# Mutations in a minibinder against phosphoglycolate phosphatase

The starting design was a 63-residue, three-helix minibinder modelled against phosphoglycolate phosphatase from Lentisphaerota. Its second and third helices lay along one target helix, while its first helix and C-terminal tail reached neighbouring surfaces.

Target sequence: MIDLHSPQAFIFDLDGTLVDSEKFHVQALAQTMRELAGYELTPDDIEAFKGNTSRDLATRLAHRHGWALDIERVVQRKFELVYEVFRTEPFAGVCEFLQHWRGKTRFAVASNSPTHFVERVLRDLAVLDAVEVVCTVDDVTHRKPDPEMLHLVLDRLGLLAEQTLVFEDSLLGVQAALAANCPVVIVDTPASIEAGEPPAGLPTASWPELIAASSPR

Starting binder: MTNEEKFKRYLELFSKFYDDGDITKEEMSELLNLYYELSKTLEDEEQKKVLYEKMDYMSNMPF

Here is the predicted structure of the unmutated complex.
Amino acid sequence: MIDLHSPQAFIFDLDGTLVDSEKFHVQALAQTMRELAGYELTPDDIEAFKGNTSRDLATRLAHRHGWALDIERVVQRKFELVYEVFRTEPFAGVCEFLQHWRGKTRFAVASNSPTHFVERVLRDLAVLDAVEVVCTVDDVTHRKPDPEMLHLVLDRLGLLAEQTLVFEDSLLGVQAALAANCPVVIVDTPASIEAGEPPAGLPTASWPELIAASSPR
Amino acid sequence: MTNEEKFKRYLELFSKFYDDGDITKEEMSELLNLYYELSKTLEDEEQKKVLYEKMDYMSNMPF
């Protein structure tokens, strides 16, 4: 179904695609609200957190419940907890996929995260040396969904858009790929959605499905 | 330290975290303490806007 053998390079998004970073933010916020408000976040609260800052969520909860909550302490404490507990955690199958393809196709990363973070994550995954091009928010004037970052990746690889395959989990990243005329596969992860629906008809696959598609026959 | 001095130090530490990636644990603790202190004491609205924007930006980023 998904052709992994024709592309001459894979272009990966990082957060929500290769690594599961959201859970640490949810964990930290939940602990913060227990400590400072004596409140257990509900599943509805957690779902509403997606696409919002900790300040926005805490402000809304305090207003809804009539709390005299120190919002800036929430912001401070939540960040402190994330910084203490964050680990690079690849989604199941990611490391196997990368190990299978390293040396067989070229790798690039295009991420709205800063360069030092992207490189730290790739180092933790033991693939930094296999990634030929790293383009980040630090390299461009316009982040995703603008195609600038992917245009820069293509230029540095010396490839045409149709010679690559973009792996993305987010609407912003899919929009960037479409605007750059890059084939894109939507990686099915729980972290995928910030704004609206992806265009219909694009291929979608989980990491286990991508691994199955990696077999020569 | 004055609010002006604290704000300059906050921006310096933010840059070490965001731009350079070489912030120490002690410097991160200092950054977070400066954030909270300044959130209560800064009077300049432009500086307050920058203070909050940078903290919100950090909190939306993986580490």

The binder's Phe17, Met28, Leu32, Met55, Met58 and Phe63 gathered around target Phe79. Binder Tyr35, Tyr36, Lys40 and Asp56 made polar contacts with a charged patch formed by target Arg55, Asp70 and Glu72, and binder Tyr18 rested on target Pro114.

All structures and outcomes here were computed, not measured, and real binding may differ. Each mutant was made from and compared with the reference, the best binder up to that point.

## 1. L32F, Y57W and F63Y

Binder Leu32 lay against target Phe79 and Glu80, Tyr57 hydrogen-bonded to target Arg143, and Phe63 sat among the target's Phe79, Val82, Tyr83, Phe86 and Phe117. The mutant came out far behind in the prediction. It could not be placed reliably; enlarging three interface residues together may have spoiled the fit.

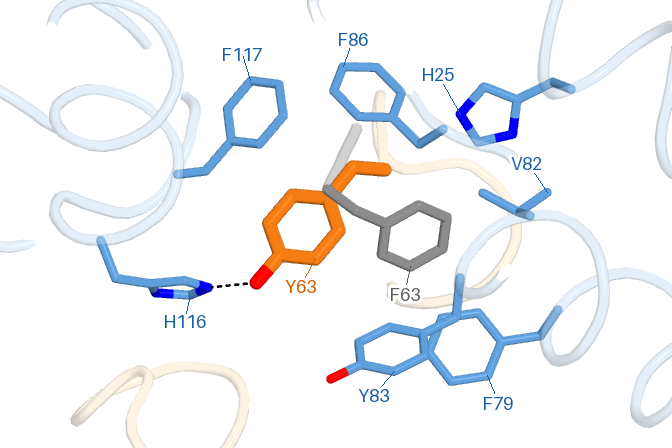
F63Y near target Phe79, Tyr83, Phe86 and Phe117, with the old side chain gray, the new one orange and target residues blue. Only one of the repeated predictions is pictured each time, with dashes for its possible hydrogen bonds; the text follows the consensus of the predictions, so the two can differ.

## 2. Y57M and P62G

Binder Tyr57 leaned on target Arg143, and Pro62 touched target Asp15. The calculation favored this mutant, which became the reference. Met57 had no lasting partner, while the Gly62 backbone hydrogen-bonded to target Ser113 and binder Lys25 reached target Tyr83. The Arg143 contact was apparently dispensable, though neither mutation could be credited alone.

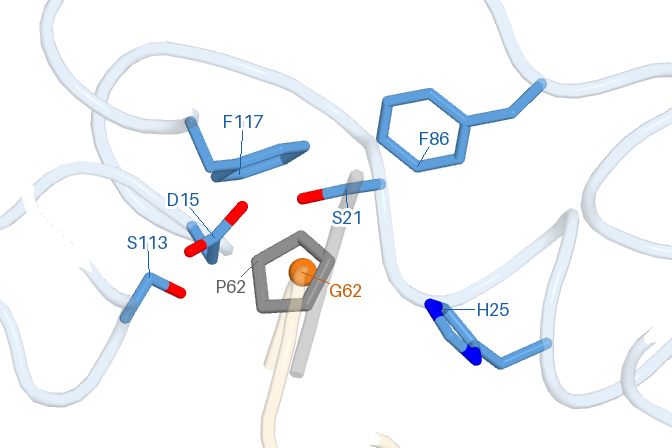
P62G with target Asp15, Ser21, His25 and Ser113.

## 3. I23A and Y36H

Binder Ile23 grazed target Tyr83, whereas Tyr36 hydrogen-bonded to target Asp70 and covered the target's Glu72, Arg73 and Gln76. The pair was expected to reduce affinity. Ala23 made no persistent contact, and His36 only brushed target Gln76. The smaller ring probably could not span the surface that tyrosine had covered.

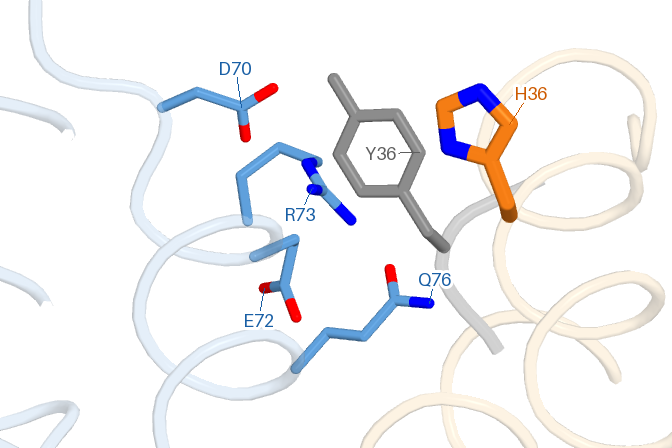
Y36H with target Asp70, Glu72, Arg73 and Gln76.

## 4. Y35F and D56E

Binder Tyr35 hydrogen-bonded to target Arg55 and Glu72, and binder Asp56 formed a salt bridge with the same arginine. The mutant was inferior by the score. Phe35 still lay against target Glu72 and Val75 but lacked the hydrogen bonds, and Glu56 found no stable partner. Losing both polar links to Arg55 at once may have been the cost.

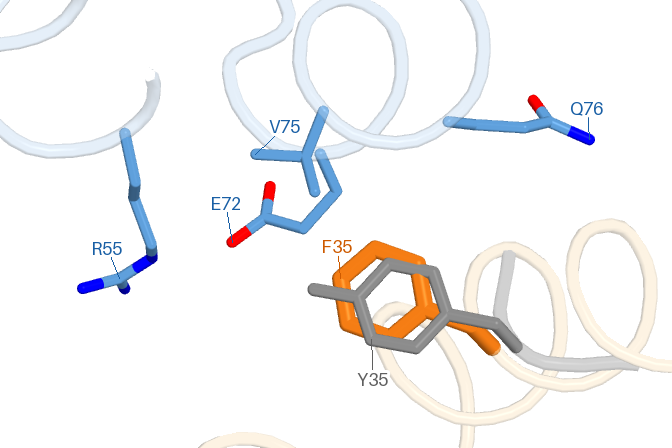
Y35F beside target Arg55, Glu72 and Val75.

## 5. Y18L and S59T

Binder Tyr18 rested on target Pro114 and made a backbone hydrogen bond with target His116; Ser59 touched target Phe79. This combination came out behind in the prediction. The binder shifted, with Leu18 lying against target His116 and Thr59 still on target Phe79. Leucine may have been a poor substitute for a flat ring against proline.

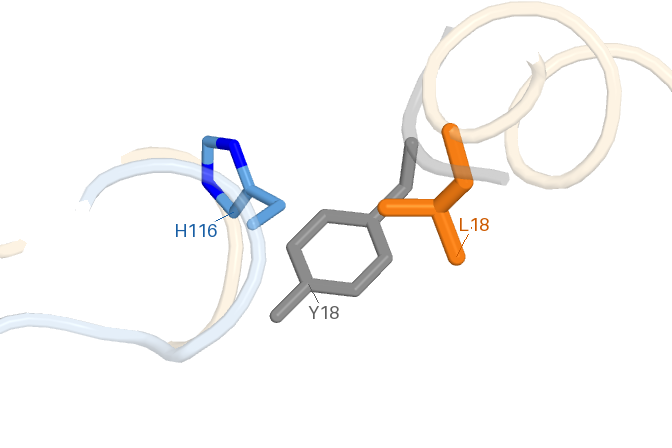
Y18L near target His116, with the old binder laid onto the new pose.

## 6. M55K and G62K

Binder Met55 lay on target Phe79, and the Gly62 backbone bonded to target Ser113. The two lysines were strongly disfavored by the calculation. No dependable binding position emerged, possibly because long, charged side chains were costly to bury near the target's aromatic residues.

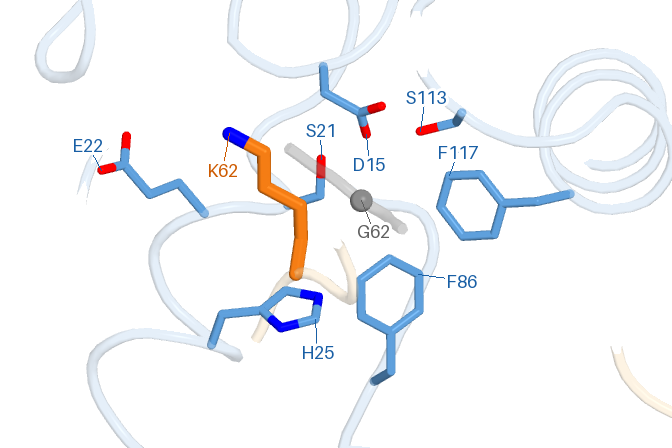
G62K laid onto the reference pose, near target Asp15, His25, Ser113 and Phe117.

## 7. K25W, S59R and F63Y

Binder Lys25, Ser59 and Phe63 touched target Tyr83, Phe79 and His25, respectively. The mutations were expected to reduce affinity sharply. The arrangement of the complex was too uncertain to assign contacts. F63Y had also been present in mutant 1, which cast suspicion on its hydroxyl, but the bulk of tryptophan or arginine could equally have mattered.

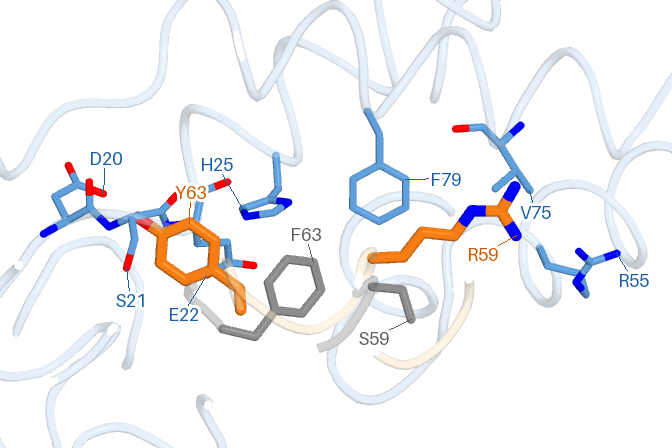
F63Y and S59R laid onto the reference pose, near target His25, Arg55 and Phe79.

## 8. N33Y, Y35E and S59T

Binder Asn33 hydrogen-bonded to target Gln76, Tyr35 engaged target Arg55, Glu72 and Val75, and Ser59 met target Phe79. By the score, the mutant was far inferior. Its placement on the target was unresolved. One plausible cause was that Glu35 removed a ring and brought a negative charge close to target Glu72.

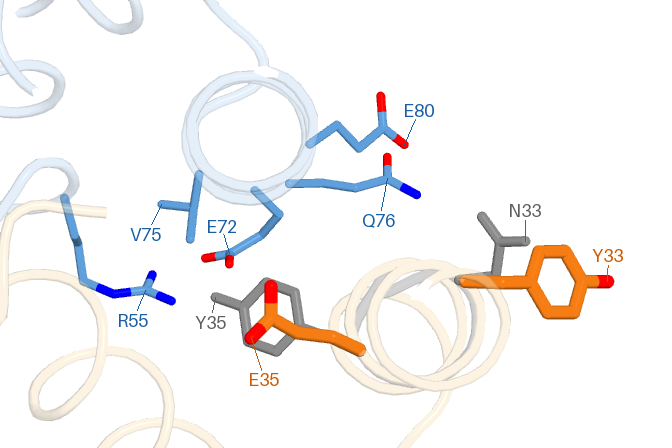
Y35E and N33Y laid onto the reference pose, near target Arg55, Glu72 and Gln76.

## 9. Y18R and D19L

Binder Tyr18 contacted target Pro114 and His116, and binder Asp19 just reached that histidine. The prediction put this mutant far behind. Arg18 formed a salt bridge with target Asp138 instead, and Leu19 had no consistent contact. The new charge pair apparently did not make up for what was removed.

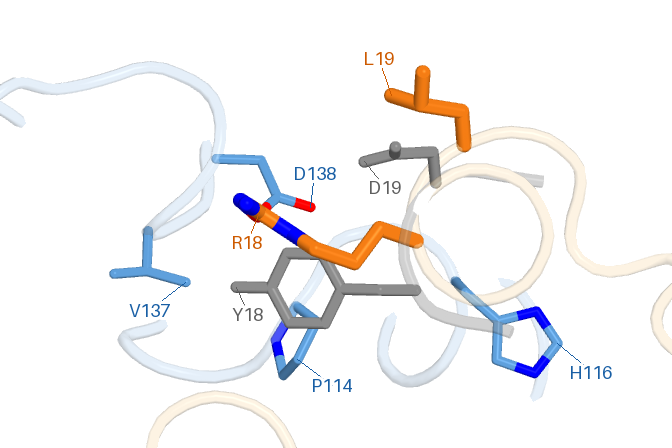
Y18R and D19L with target Pro114, His116 and Asp138.

## 10. F17L and K25E

Binder Phe17 made a backbone hydrogen bond with target His116, and Lys25 lay along target Tyr83. The calculation strongly disfavored the pair. Leu17 touched target His116, but the backbone bonds from binder positions 17 and 18 were gone, and Glu25 left target Tyr83. The first helix had probably lost some of its anchoring.

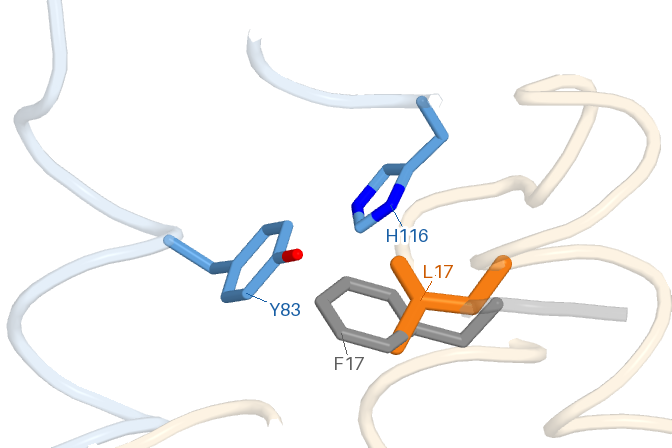
F17L with target Tyr83 and His116.

## 11. K40L and G62L

Binder Lys40 formed a salt bridge with target Asp70, and Gly62 bonded through its backbone to target Ser113. A large reduction in affinity was expected for the two leucines. The model gave no trustworthy complex. Leu40 could not supply the charge pair, and Leu62 may have crowded the tail.

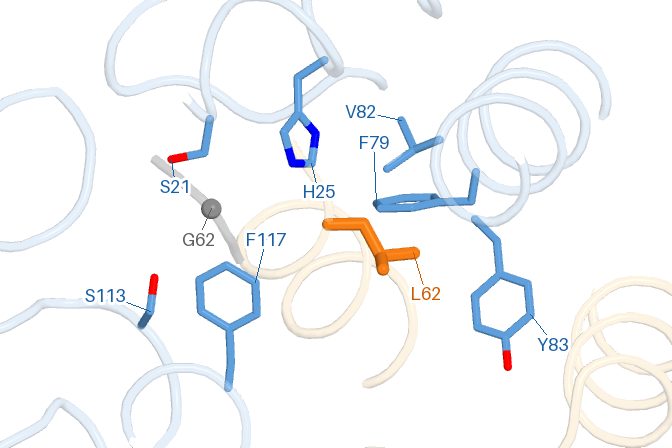
G62L laid onto the reference pose, near target His25, Phe79, Ser113 and Phe117.

## 12. M28V and Y52F

Binder Met28 rested on target Tyr83, and Tyr52 on target Arg55. This mutant came out ahead in the prediction and became the reference. Both contacts persisted, and Phe52 also touched target Glu72. Binder Phe17 regained target Phe79 and Tyr83, while Phe63 met target Phe86. The smaller valine may have let nearby rings settle, although its effect was not isolated.

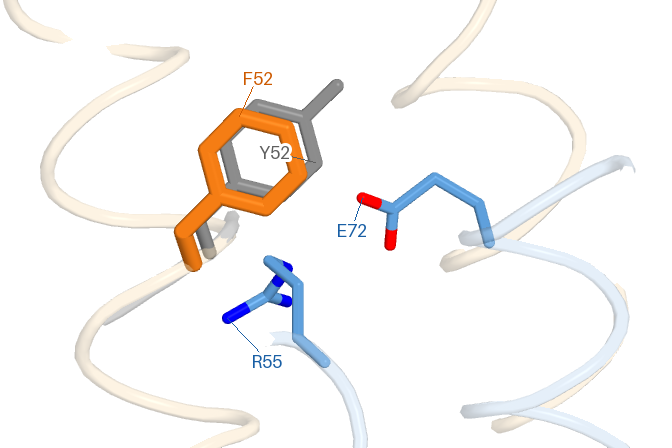
Y52F beside target Arg55 and Glu72.

## 13. G21P, Y36M and K40H

Binder Gly21 skimmed target His116, while Tyr36 and Lys40 both held target Asp70. The mutant proved far inferior by the score. In a shifted pose, Pro21 grazed target Arg123, Met36 lost target Asp70, and His40 made a hydrogen bond in place of the salt bridge. Binder Phe17 and Tyr18 also lost their bonds to target His116, suggesting that both ends of the interface had loosened.

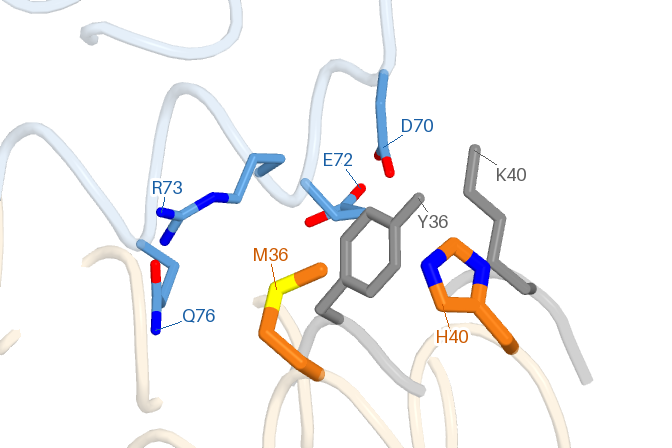
Y36M and K40H with target Asp70, Glu72, Arg73 and Gln76.

## 14. Y18W and L32Y

Binder Tyr18 lay on target Pro114, and Leu32 on target Phe79 and Glu80. The mutant came out about level in the prediction, so the reference was kept. Trp18 preserved the tyrosine's contacts, and Tyr32 added a hydrogen bond to target Glu80, but binder Phe63 lost target Phe79. Both sites seemed to accept larger aromatic residues, with gains and losses perhaps cancelling.

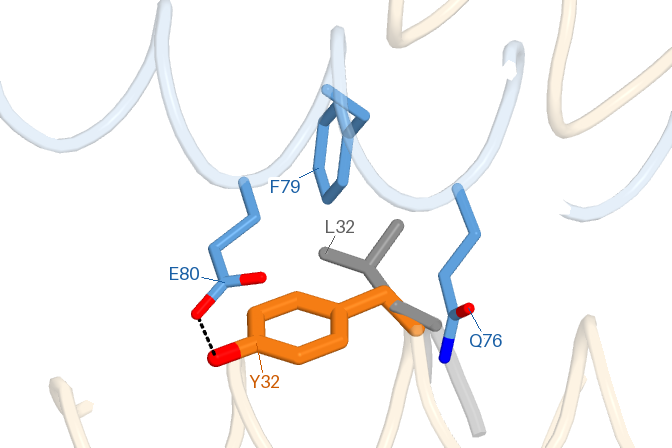
L32Y with target Gln76, Phe79 and Glu80.

## 15. F52Y, S59D and G62P

Binder Phe52 lay against target Arg55 and Glu72, Ser59 only brushed target His25, Lys78 and Phe79, and the Gly62 backbone bonded to target Ser21 and Ser113. The mutations were expected to enhance affinity, and all three were carried forward.

Asp59 formed a salt bridge with target Lys78 and hydrogen bonds with target Ser54, including its backbone. The restored Tyr52 hydrogen-bonded to target Glu72, and the restored Pro62 nestled among the target's Asp15, Phe86, Phe117 and Val121. A short carboxylate plausibly suited a site offering both a positive charge and hydrogen-bond donors, but the two reversions may also have contributed.

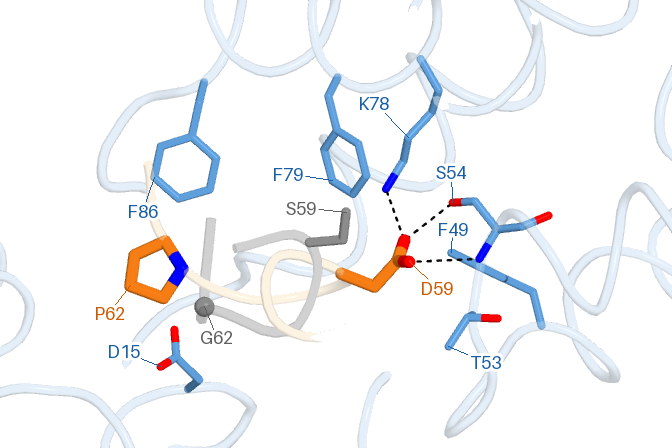
G62P and S59D with target Asp15, Ser54, Lys78 and Phe86.

## 16. Y18M, K40R and D56Q

Binder Tyr18 contacted target Pro114 and His116, Lys40 paired with target Asp70 and Glu72, and Asp56 paired with target Arg55. This set was heavily disfavored by the calculation. The binder moved, and Met18 kept only target Pro114, Arg40 only target Asp70, and Gln56 only a contact with target Thr53. The lost salt bridges and backbone bond probably contributed.

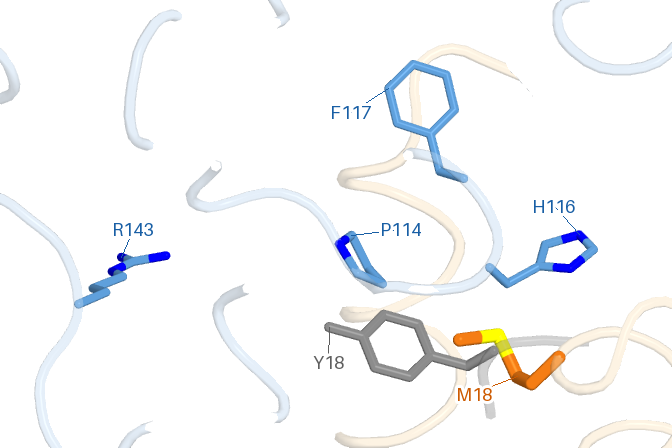
Y18M near target Pro114, His116 and Phe117.

## 17. D20S and M61W

Binder Asp20 lightly touched target His116, while Met61 lay on target Phe117 and made a backbone hydrogen bond with target His25. The mutant fell behind in the prediction. Ser20 remained marginal, and Trp61 kept the backbone bond but moved onto target Pro114. Binder Phe17 also left target Phe117, so poorer coverage of that ring was a possible cause.

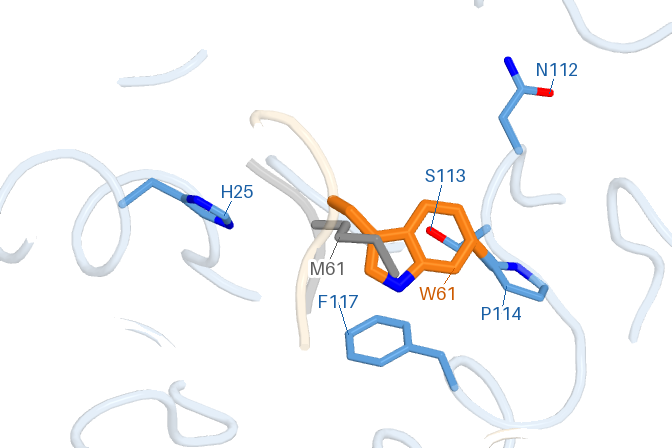
M61W with target His25, Pro114 and Phe117.

## 18. Y18I, D20E and N60Y

Binder Tyr18 engaged target Pro114 and His116, Asp20 grazed that histidine, and the Asn60 backbone bonded to target His25. The score rated this mutant inferior. Ile18 touched target Pro114 and Phe117 without the His116 bond, Glu20 stayed peripheral, and Tyr60 turned toward target Gly51, Asn52 and Thr53. These contacts may not have repaid the lost backbone bonds.

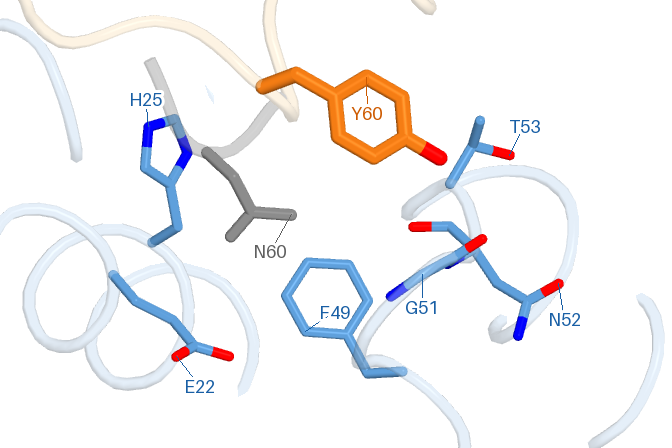
N60Y with target His25, Gly51, Asn52 and Thr53.

## The final design and what the target favored

Mutant 15 was the best overall, with a confidently modelled interface, and it came out far ahead of the starting design in the prediction. Because positions 52 and 62 had reverted, its net mutations were M28V, Y57M and S59D.

Final binder: MTNEEKFKRYLELFSKFYDDGDITKEEVSELLNLYYELSKTLEDEEQKKVLYEKMDMMDNMPF

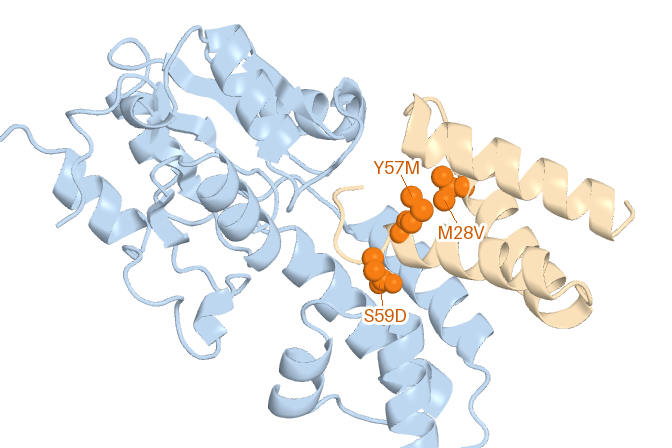
The final complex, with the target pale blue, the binder pale orange and side chains that differ from the start as orange spheres.

The predictions favored a nonpolar centre, with binder Val28, Leu32, Met55, Met58 and Phe63 covering target Phe79 and Tyr83, and binder Met61 and Pro62 covering target Phe117. Around it they favored matched charges: binder Lys40 with target Asp70 and Glu72, Asp56 with target Arg55, and Asp59 with target Lys78. Binder tyrosines at 35 and 36 and either tyrosine or phenylalanine at 52 suited the surface around target Glu72. At the other end, binder Phe17 and a tyrosine or tryptophan at 18 accompanied the backbone bonds to target His116. Binder position 57 needed no target contact.

The calculation disfavored mutants that put non-aromatic residues at binder position 18, lysine at 55, threonine or arginine at 59, lysine or leucine rather than proline or glycine at 62, or tyrosine at 63, as well as those that broke the salt bridges. Since every mutant combined mutations, these preferences remained inferences about the individual positions.